User: The target is a GAF domain-containing protein from Bacillota.

Target sequence: MNTLLKQYRALIENESDIIAIMSNTSAFIYENMKNLNWAGFYIMKDGELILGPFQGKVACYRINLDRGVCGYCARNKESIIVDDVHKFQDHIACDSASNSELVVPVIKNEKLFAVIDIDSFEFANFSEDDKKFIERVAENFAEKL

Starting binder: RRRRYLDPEERYVAFMDYLYRNYGREVYYYKERGLLQSPEYRRIFRRAYREFRREHPDYFTER

Co-folded model of the target and the binder:
């Protein structure tokens, strides 16, 4: 964890373009966490979440704040681990191969900028340590905003 | 024998069968109460999945 965070900080340190940073953040997560089928951003725009840079298969362009694990995270500004996405109230099935999910908010100056959405084809793939790691990634990324 | 590996969607179906057979009372109890995100249910769910993986290692090995 600490070594990966040092690598992440070095990766984004000298770049200023937010789209480029989000793209490499998605790739970094996708490469370094186990059993993922998707990792990326949904960006808050005009009261809804819009697809940002990601790794994985095609996804929903827009997510309503009332729906899904991403909507829950955005509304509550709270990270969440879902061990079985099919049992989550209001789940949105953008990728039928996903079985578990971790979503972490990206907050700058008490305002939601985006969520980091991470999906796995395994059930119960994400630990509290994984959540904490992605929270630190989100904090480091938000410093670039 | 030739259907040992299961893709994620097939594993979902197989695991749900395992879960309801062995933990159906717990799933029903927590689902009706809106508690599927509770620490208590998550411990049961994770235990069930560990058992399922141990009983069916070939479901998870692509060959």
């Amino acid at each position: 964890m600490n070594t990966l965070l040092k690598q992440y900080r070095a990766l984004i340190e000298n770049e200023s373009d937010i789209i480029a940073i989000m793209s490499n953040t998605s790739a970094f997560i996708y490469e370094n966490m186990k059993n993922l089928n998707w990792a990326g951003f949904y960006i808050m725009k005009d009261g809804e979440l819009i697809l940002g840079p990601f790794q994985g298969k095609v996804a929903c362009y827009r997510i309503n704040l009332d729906r899904g694990v991403c909507g829950y995270c955005a509304r509550n500004k709270e990270s969440i681990i879902v061990d079985d996405v099919h049992k989550f109230q209001d789940h949105i099935a953008c990728d039928s191969a996903s079985n578990s999910e971790l979503v972490v908010p990206v907050i700058k100056n008490e305002k939601l900028f985006a969520v980091i959405d991470i999906d796995s084809f395994e059930f119960a793939n994400f630990s509290e340590d994984d959540k904490k790691f992605i929270e630190r990634v989100a904090e480091n990324f938000a410093e670039k905003l | 024998r030739r259907r040992r590996y299961l893709d994620p969607e097939e594993r979902y179906v197989a695991f749900m069968d395992y879960l309801y057979r062995n933990y159906g009372r717990e799933v029903y109890y927590y689902k009706e109460r809106g508690l599927l995100q509770s620490p208590e249910y998550r411990r049961i769910f994770r235990r069930a999945y560990r058992e399922f993986r141990r009983e069916h290692p070939d479901y998870f090995t692509e060959r």

Advisor: Every structure and every effect on binding described here is a computational prediction, not a measurement.

User: What verdict would you give Arg53 to Lys in the binder?

Advisor: Favourable; predicted binding goes up, and this variant becomes the parent, the design that later substitutions build on. Arg53, in the binder's second helix, forms a salt bridge with the target's Glu122, whereas Lys only grazes it. The contacts don't explain the gain, but that bridge appears dispensable.

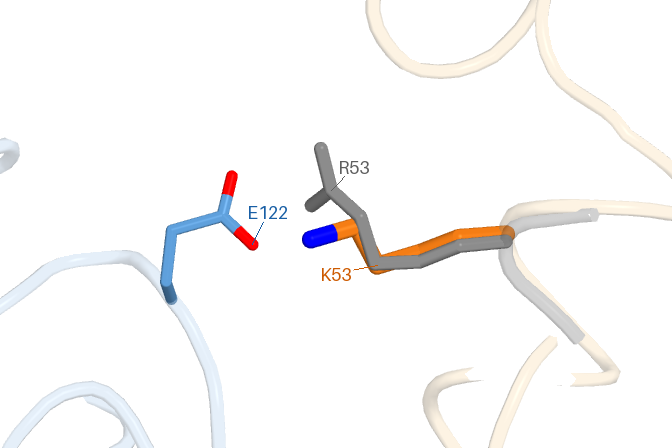
Arg53 to Lys beside Glu122, with the old side chain gray, the new one orange and target residues blue. Here and below, any dashes link polar atoms that lie close in one sampled model; the description keeps to bonds found in a majority of the models.

User: What happens to binding with Met16 to Arg and Glu62 to Lys?

Advisor: It is predicted to increase, and both are carried forward. Met16, in the first helix, rests against the target's Phe123, while Arg makes no lasting contact. Position 62, in the tail, stays off the target either way. No new contact accounts for the improvement, and neither substitution can be credited separately.

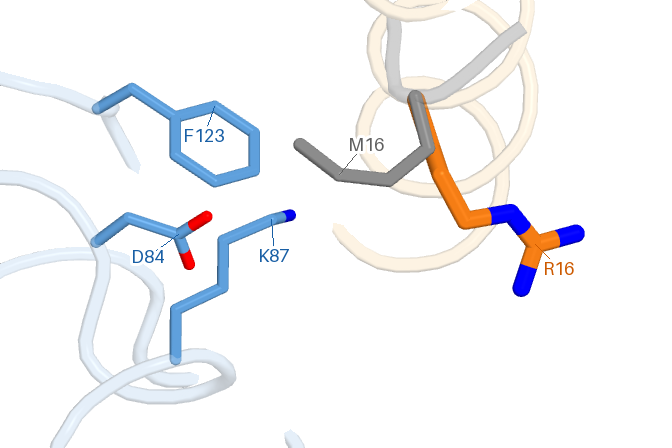
Met16 to Arg, with the target's Asp84, Lys87 and Phe123.

User: In which direction do Tyr12 to Val and Phe15 to Asp push binding?

Advisor: Sharply downward in the prediction, so the parent stays. Both of these first-helix rings lie against the target's Phe123, and Tyr12 also meets its His86. The variant has no reliable bound structure. A small side chain and a charged one probably cannot replace that aromatic packing.

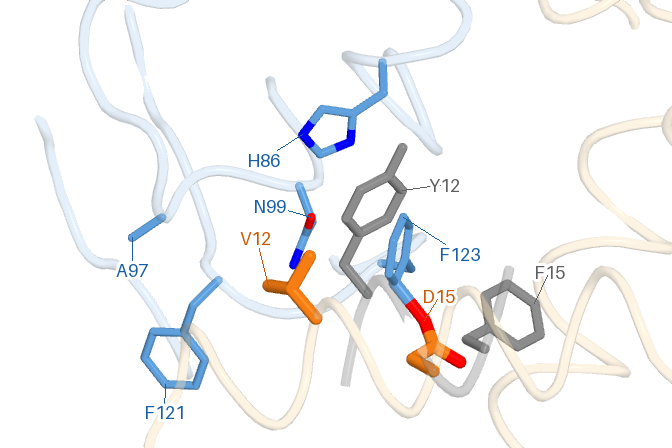
Tyr12 to Val and Phe15 to Asp, with the target's His86, Phe121 and Phe123.

User: How would you judge Arg46 to Ile with Tyr49 to Trp?

Advisor: Very unfavourable; computed binding falls steeply, and neither is kept. In the second helix, Arg46 forms a salt bridge with the target's Asp83, packs against Ala124 and hydrogen-bonds to the Phe126 backbone. Nearby, the binder's Tyr49 hydrogen-bonds to the target's Glu122 and leans on Phe123. The variant cannot be placed with confidence, plausibly because Ile offers none of Arg's polar bonds and Trp lacks Tyr's hydroxyl.

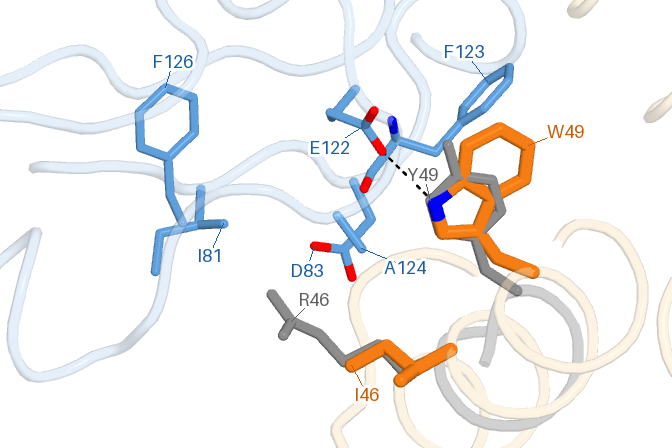
Arg46 to Ile and Tyr49 to Trp, with the target's Asp83, Glu122, Phe123 and Phe126.

User: What if those positions change as Arg46 to Met and Tyr49 to Leu?

Advisor: Predicted binding decreases greatly, and the parent stands. Met still touches the target's Ala124 and Leu its Phe123, but the polar bonds at both positions disappear. The binder's Arg42 also loses the target's Ile81 and Glu128. Hydrophobic contact alone seems insufficient here.

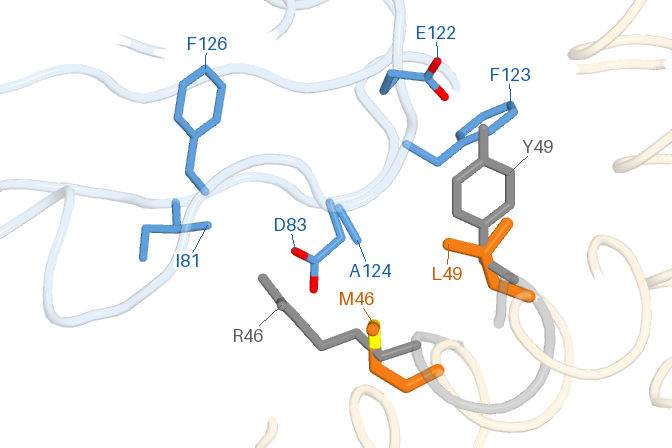
Arg46 to Met and Tyr49 to Leu, with the target's Asp83, Glu122, Phe123 and Ala124.

User: Which way does binding move with Tyr12 to Asn and Arg46 to Tyr?

Advisor: Downward, by the prediction, so both are dropped. Asn12 keeps the target's Phe123 and hydrogen-bonds to its Asn99, but gives up His86. Tyr46 retains only the target's Ala124. New hydrogen bonds form elsewhere, yet apparently do not offset the lost packing and the bridge to Asp83.

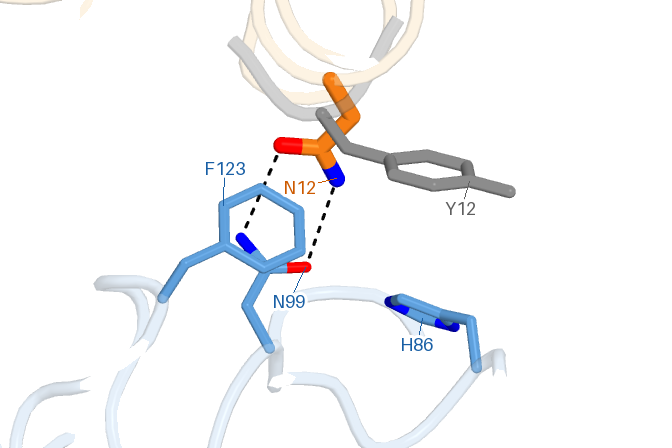
Tyr12 to Asn, with the target's His86, Asn99 and Phe123.

User: What is your verdict on Arg16 to Asp with Tyr18 to Trp?

Advisor: Favourable; modelled binding goes up, giving a new parent. Where Arg16 has no stable partner, Asp forms a salt bridge with the target's Lys87, although it also sits near the like-charged Asp84. Position 18, also in the first helix, stays clear of the target before and after. The bridge is the likelier cause, but the substitutions are not tested apart.

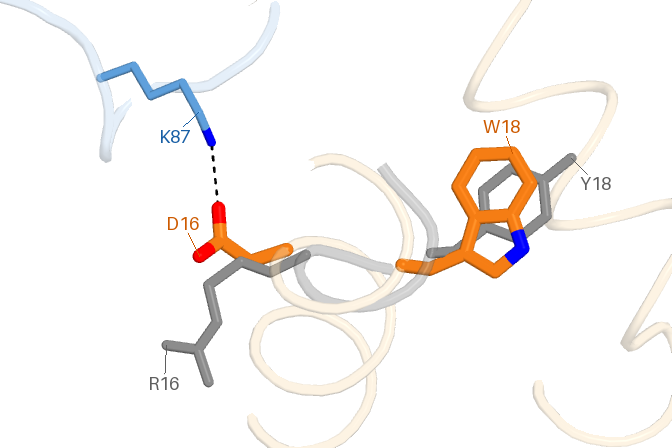
Arg16 to Asp and Tyr18 to Trp, with the target's Lys87.

User: What does Pro8 to Val do to binding?

Advisor: Predicted binding stays about the same, and Pro remains. Near the start of the first helix, Pro8 touches the target's Phe121. Val keeps that contact and adds Ala97, while the binder's Arg11 loses its salt bridge with the target's Glu122. The gain and loss may cancel.

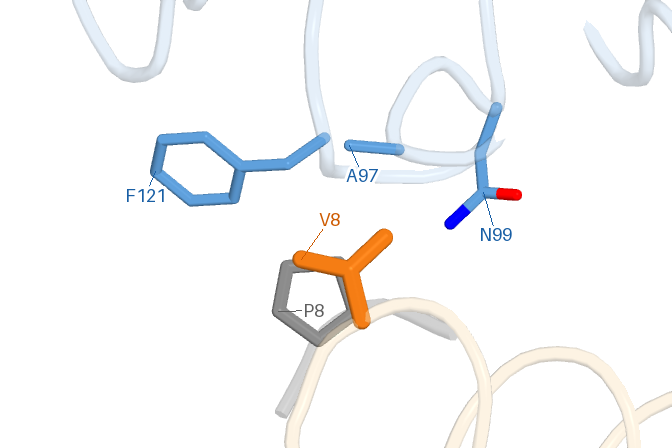
Pro8 to Val, with the target's Ala97, Asn99 and Phe121.

User: Where do Arg11 to Asp and Tyr12 to Thr send binding?

Advisor: Far downward in the model, so the parent is unchanged. Neither new residue holds on to the target. Asp11 puts a negative charge where Arg pairs with the target's Glu122, and Thr12 is probably too small to span its His86 and Phe123. Either could drive the loss.

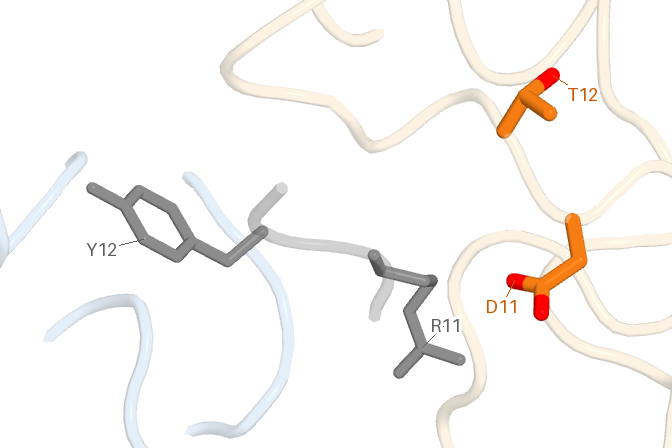
Arg11 to Asp and Tyr12 to Thr, with the old binder laid onto the new pose and no target residue close enough to draw.

User: How do you rate Leu19 to Tyr with Arg46 to Glu?

Advisor: Strongly unfavourable; predicted binding drops, and both are discarded. Leu19, in the first helix, only brushes the target's Lys87, while Arg46 pairs with its Asp83. No dependable pose emerges for the variant. Glu46 would probably repel Asp83, though the bulkier Tyr19 may also contribute.

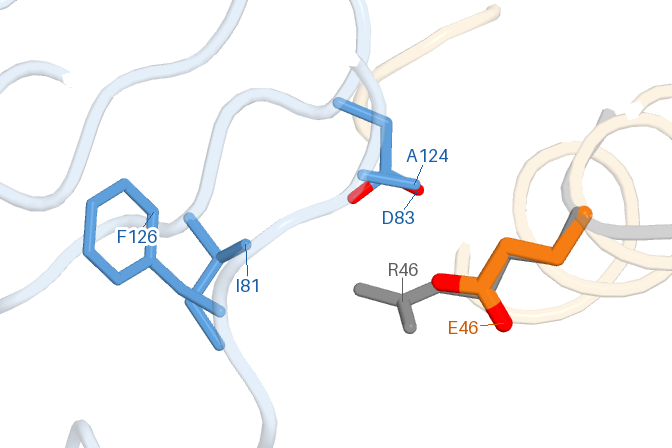
Arg46 to Glu, with the variant laid onto the earlier design's pose beside the target's Ile81, Asp83, Ala124 and Phe126.

User: What happens with Gln37 to Tyr?

Advisor: Computed binding decreases a great deal, so Gln stays. From the loop between the helices, Gln37 hydrogen-bonds to the backbone of the target's Ile81, in a strand. Tyr lies against the target's Ile80 and Phe88 but loses that bond. This lone substitution suggests that a well-placed amide matters more here than extra nonpolar surface.

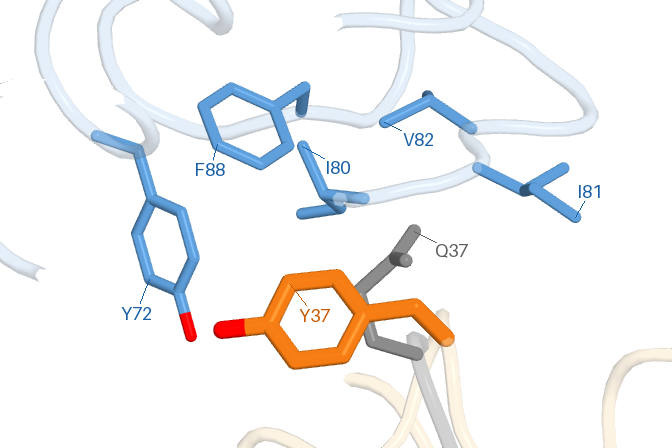
Gln37 to Tyr, with the target's Ile80, Ile81 and Phe88.

User: In which direction do Tyr41 to Phe and Phe60 to Leu take binding?

Advisor: Downward, as modelled, and neither is retained. Position 41, in the second helix, skims the target's Lys87 with either ring, and position 60, in the tail, loses a faint contact with its Glu122. Elsewhere, the binder's Tyr20 leaves Lys87 and its Gln37 loses the backbone hydrogen bond, so the harm may be indirect.

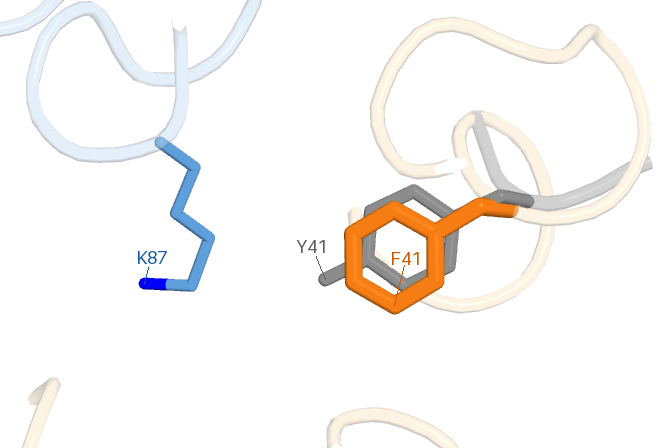
Tyr41 to Phe, with the target's Lys87.

User: What verdict does Tyr12 to Trp get?

Advisor: Favourable; predicted binding rises, and this becomes the parent. Trp packs against the same target residues as Tyr, His86 and Phe123, and its larger ring may cover them more fully. That fits the losses with Val, Asn and Thr here, although each of those comes with a second substitution.

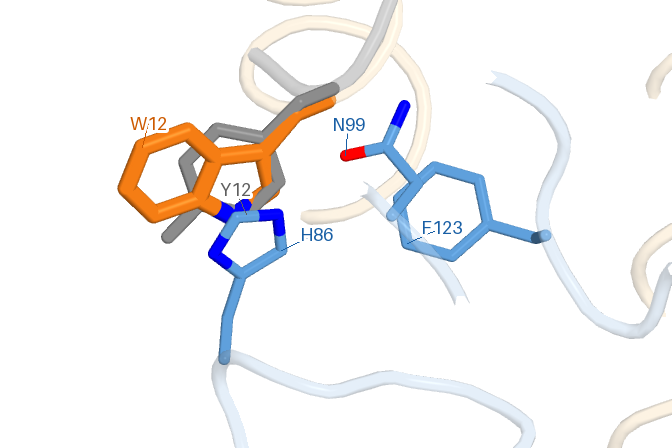
Tyr12 to Trp, with the target's His86, Asn99 and Phe123.

User: How does binding respond to Arg3 to Glu and Lys31 to Glu?

Advisor: It is expected to increase, and both join the parent. Neither position 3, in the opening loop, nor position 31, in the first helix, has a steady target contact before or after. The contacts leave this gain unexplained; reducing the binder's considerable positive charge is one possible reason.

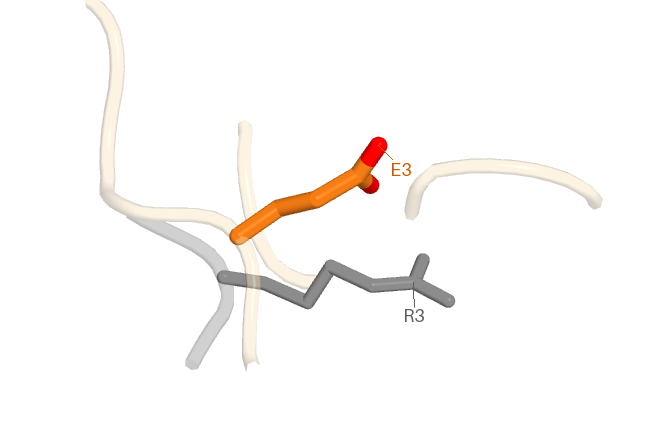
Arg3 to Glu, with no target residue close enough to draw.

User: Which way do Tyr20 to Trp and Tyr49 to Gln push binding?

Advisor: Steeply downward in the prediction, so the parent holds. Tyr20, in the first helix, rests on the target's Lys87, a contact Trp fails to keep. Gln49 still touches the target's Phe123 and hydrogen-bonds to its backbone, but loses Glu122. The replacement bond apparently cannot make up for these losses.

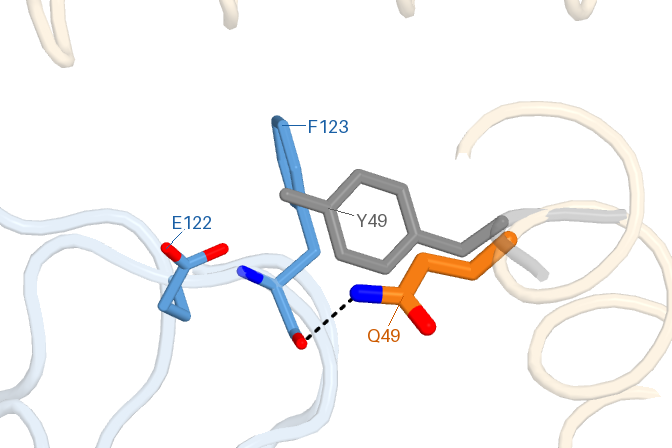
Tyr49 to Gln, with the target's Glu122 and Phe123.

User: And your verdict on Tyr20 to Leu with Tyr49 to His?

Advisor: Very unfavourable; modelled binding goes down, and neither is adopted. Leu20 also loses the target's Lys87. His49 keeps a ring against the target's Phe123 but makes no hydrogen bond to Glu122, perhaps because it is shorter than Tyr. The blame cannot be divided between the positions.

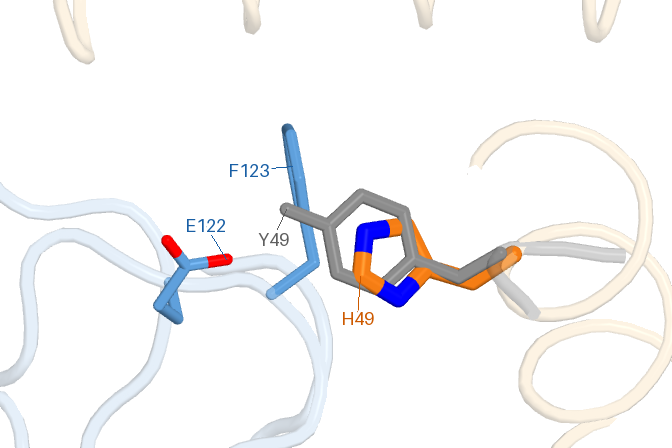
Tyr49 to His, with the target's Glu122 and Phe123.

User: What becomes of binding with Glu9 to Asp and Phe15 to Tyr?

Advisor: It is predicted to decrease, leaving the parent in place. In the first helix, Glu9 grazes the target's Ser96, and Asp grazes both Ser96 and Ala97. Tyr15 packs against the target's Phe123 just as Phe does. These contacts offer little explanation, though the added hydroxyl may suit a nonpolar spot poorly.

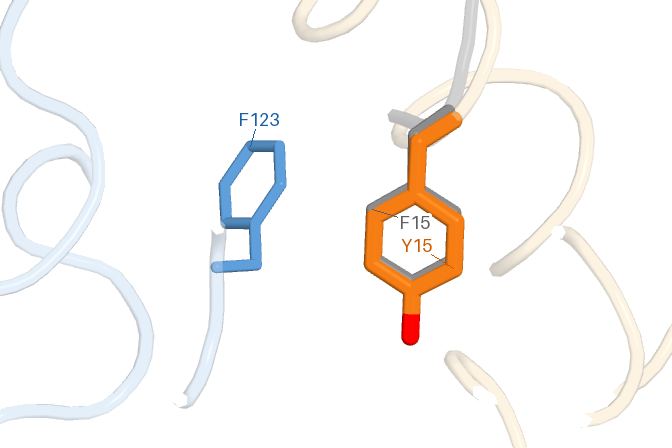
Phe15 to Tyr, with the target's Phe123.

User: Where does binding go with Gln37 to Asn and Tyr49 to Leu?

Advisor: A long way down, computationally, so both are set aside. Asn37 touches the target's Phe88 but misses the Ile81 backbone, probably because it is one carbon shorter than Gln. Leu49 again keeps the target's Phe123 without bonding to Glu122. Each position thus gives up a hydrogen bond.

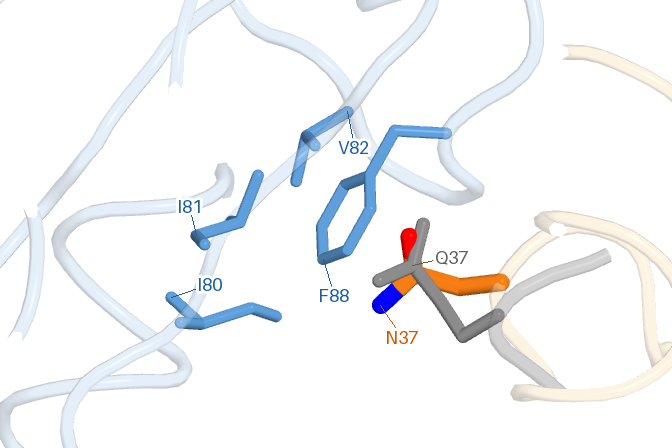
Gln37 to Asn, with the target's Ile80, Ile81, Val82 and Phe88.

User: How would you judge Arg46 to Asn?

Advisor: Highly unfavourable; predicted binding falls far, and Arg stays. Asn hydrogen-bonds to the target's Asp83, but the salt bridge, the packing on Ala124 and the bond to the Phe126 backbone all vanish. This substitution isolates position 46 and suggests it needs Arg's reach and charge, consistent with the losses in variants carrying Ile, Met, Tyr or Glu there.

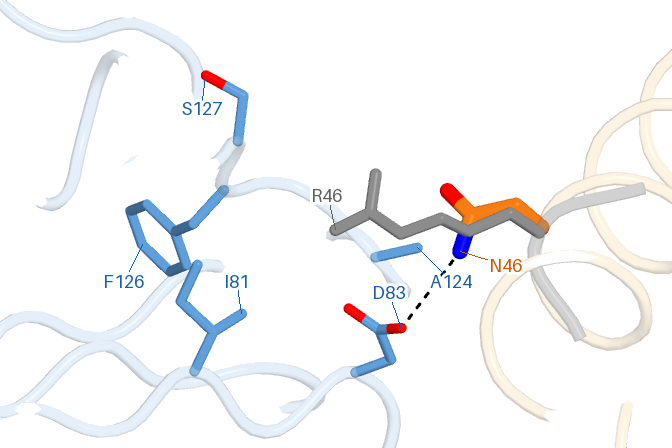
Arg46 to Asn, with the target's Asp83, Ala124 and Phe126.

User: Which design is best overall?

Advisor: The last parent, which has a confidently modelled interface and is predicted to bind far better than the start. It carries Arg3 to Glu, Tyr12 to Trp, Met16 to Asp by way of Arg, Tyr18 to Trp, Lys31 to Glu, Arg53 to Lys and Glu62 to Lys.

Final binder: RRERYLDPEERWVAFDDWLYRNYGREVYYYEERGLLQSPEYRRIFRRAYREFKREHPDYFTKR

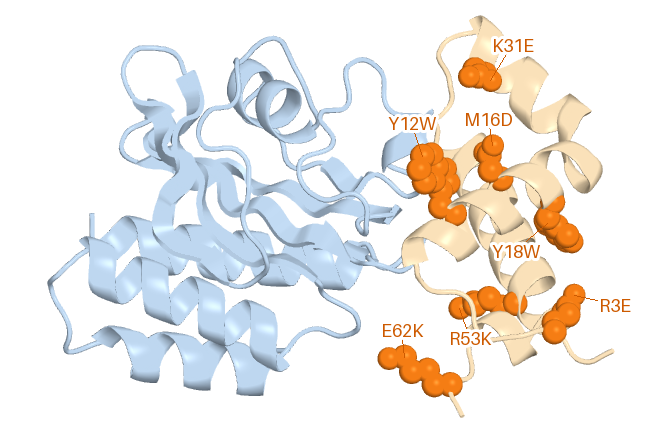
The whole final complex, with the target pale blue, the binder pale orange and the side chains that differ from the start as orange spheres.

User: What does this target want from a binder?

Advisor: The predictions favour aromatic packing around the target's Phe123, supplied by the binder's Trp12, Phe15, Phe45 and Tyr49, with Trp preferred to Tyr at position 12.

Around that core, they favour polar side chains of suitable length and charge. The best supported are Arg46, reaching the target's Asp83 and Phe126 backbone, and Gln37, reaching its Ile81 backbone. The binder's Arg42 pairs with the target's Asp83 and Glu128, its Arg11 and Tyr49 engage Glu122, and its Asp16 and Tyr20 meet Lys87. These positions are never changed alone, so their individual worth is less certain.

The predictions argue against small side chains at position 12, acids at 11, 15 or 46, and replacing either tyrosine at 20 and 49, though that evidence comes from paired substitutions. Above all, they disfavour giving up the polar bonds of Gln37 or Arg46 for bulkier hydrophobic or shorter side chains.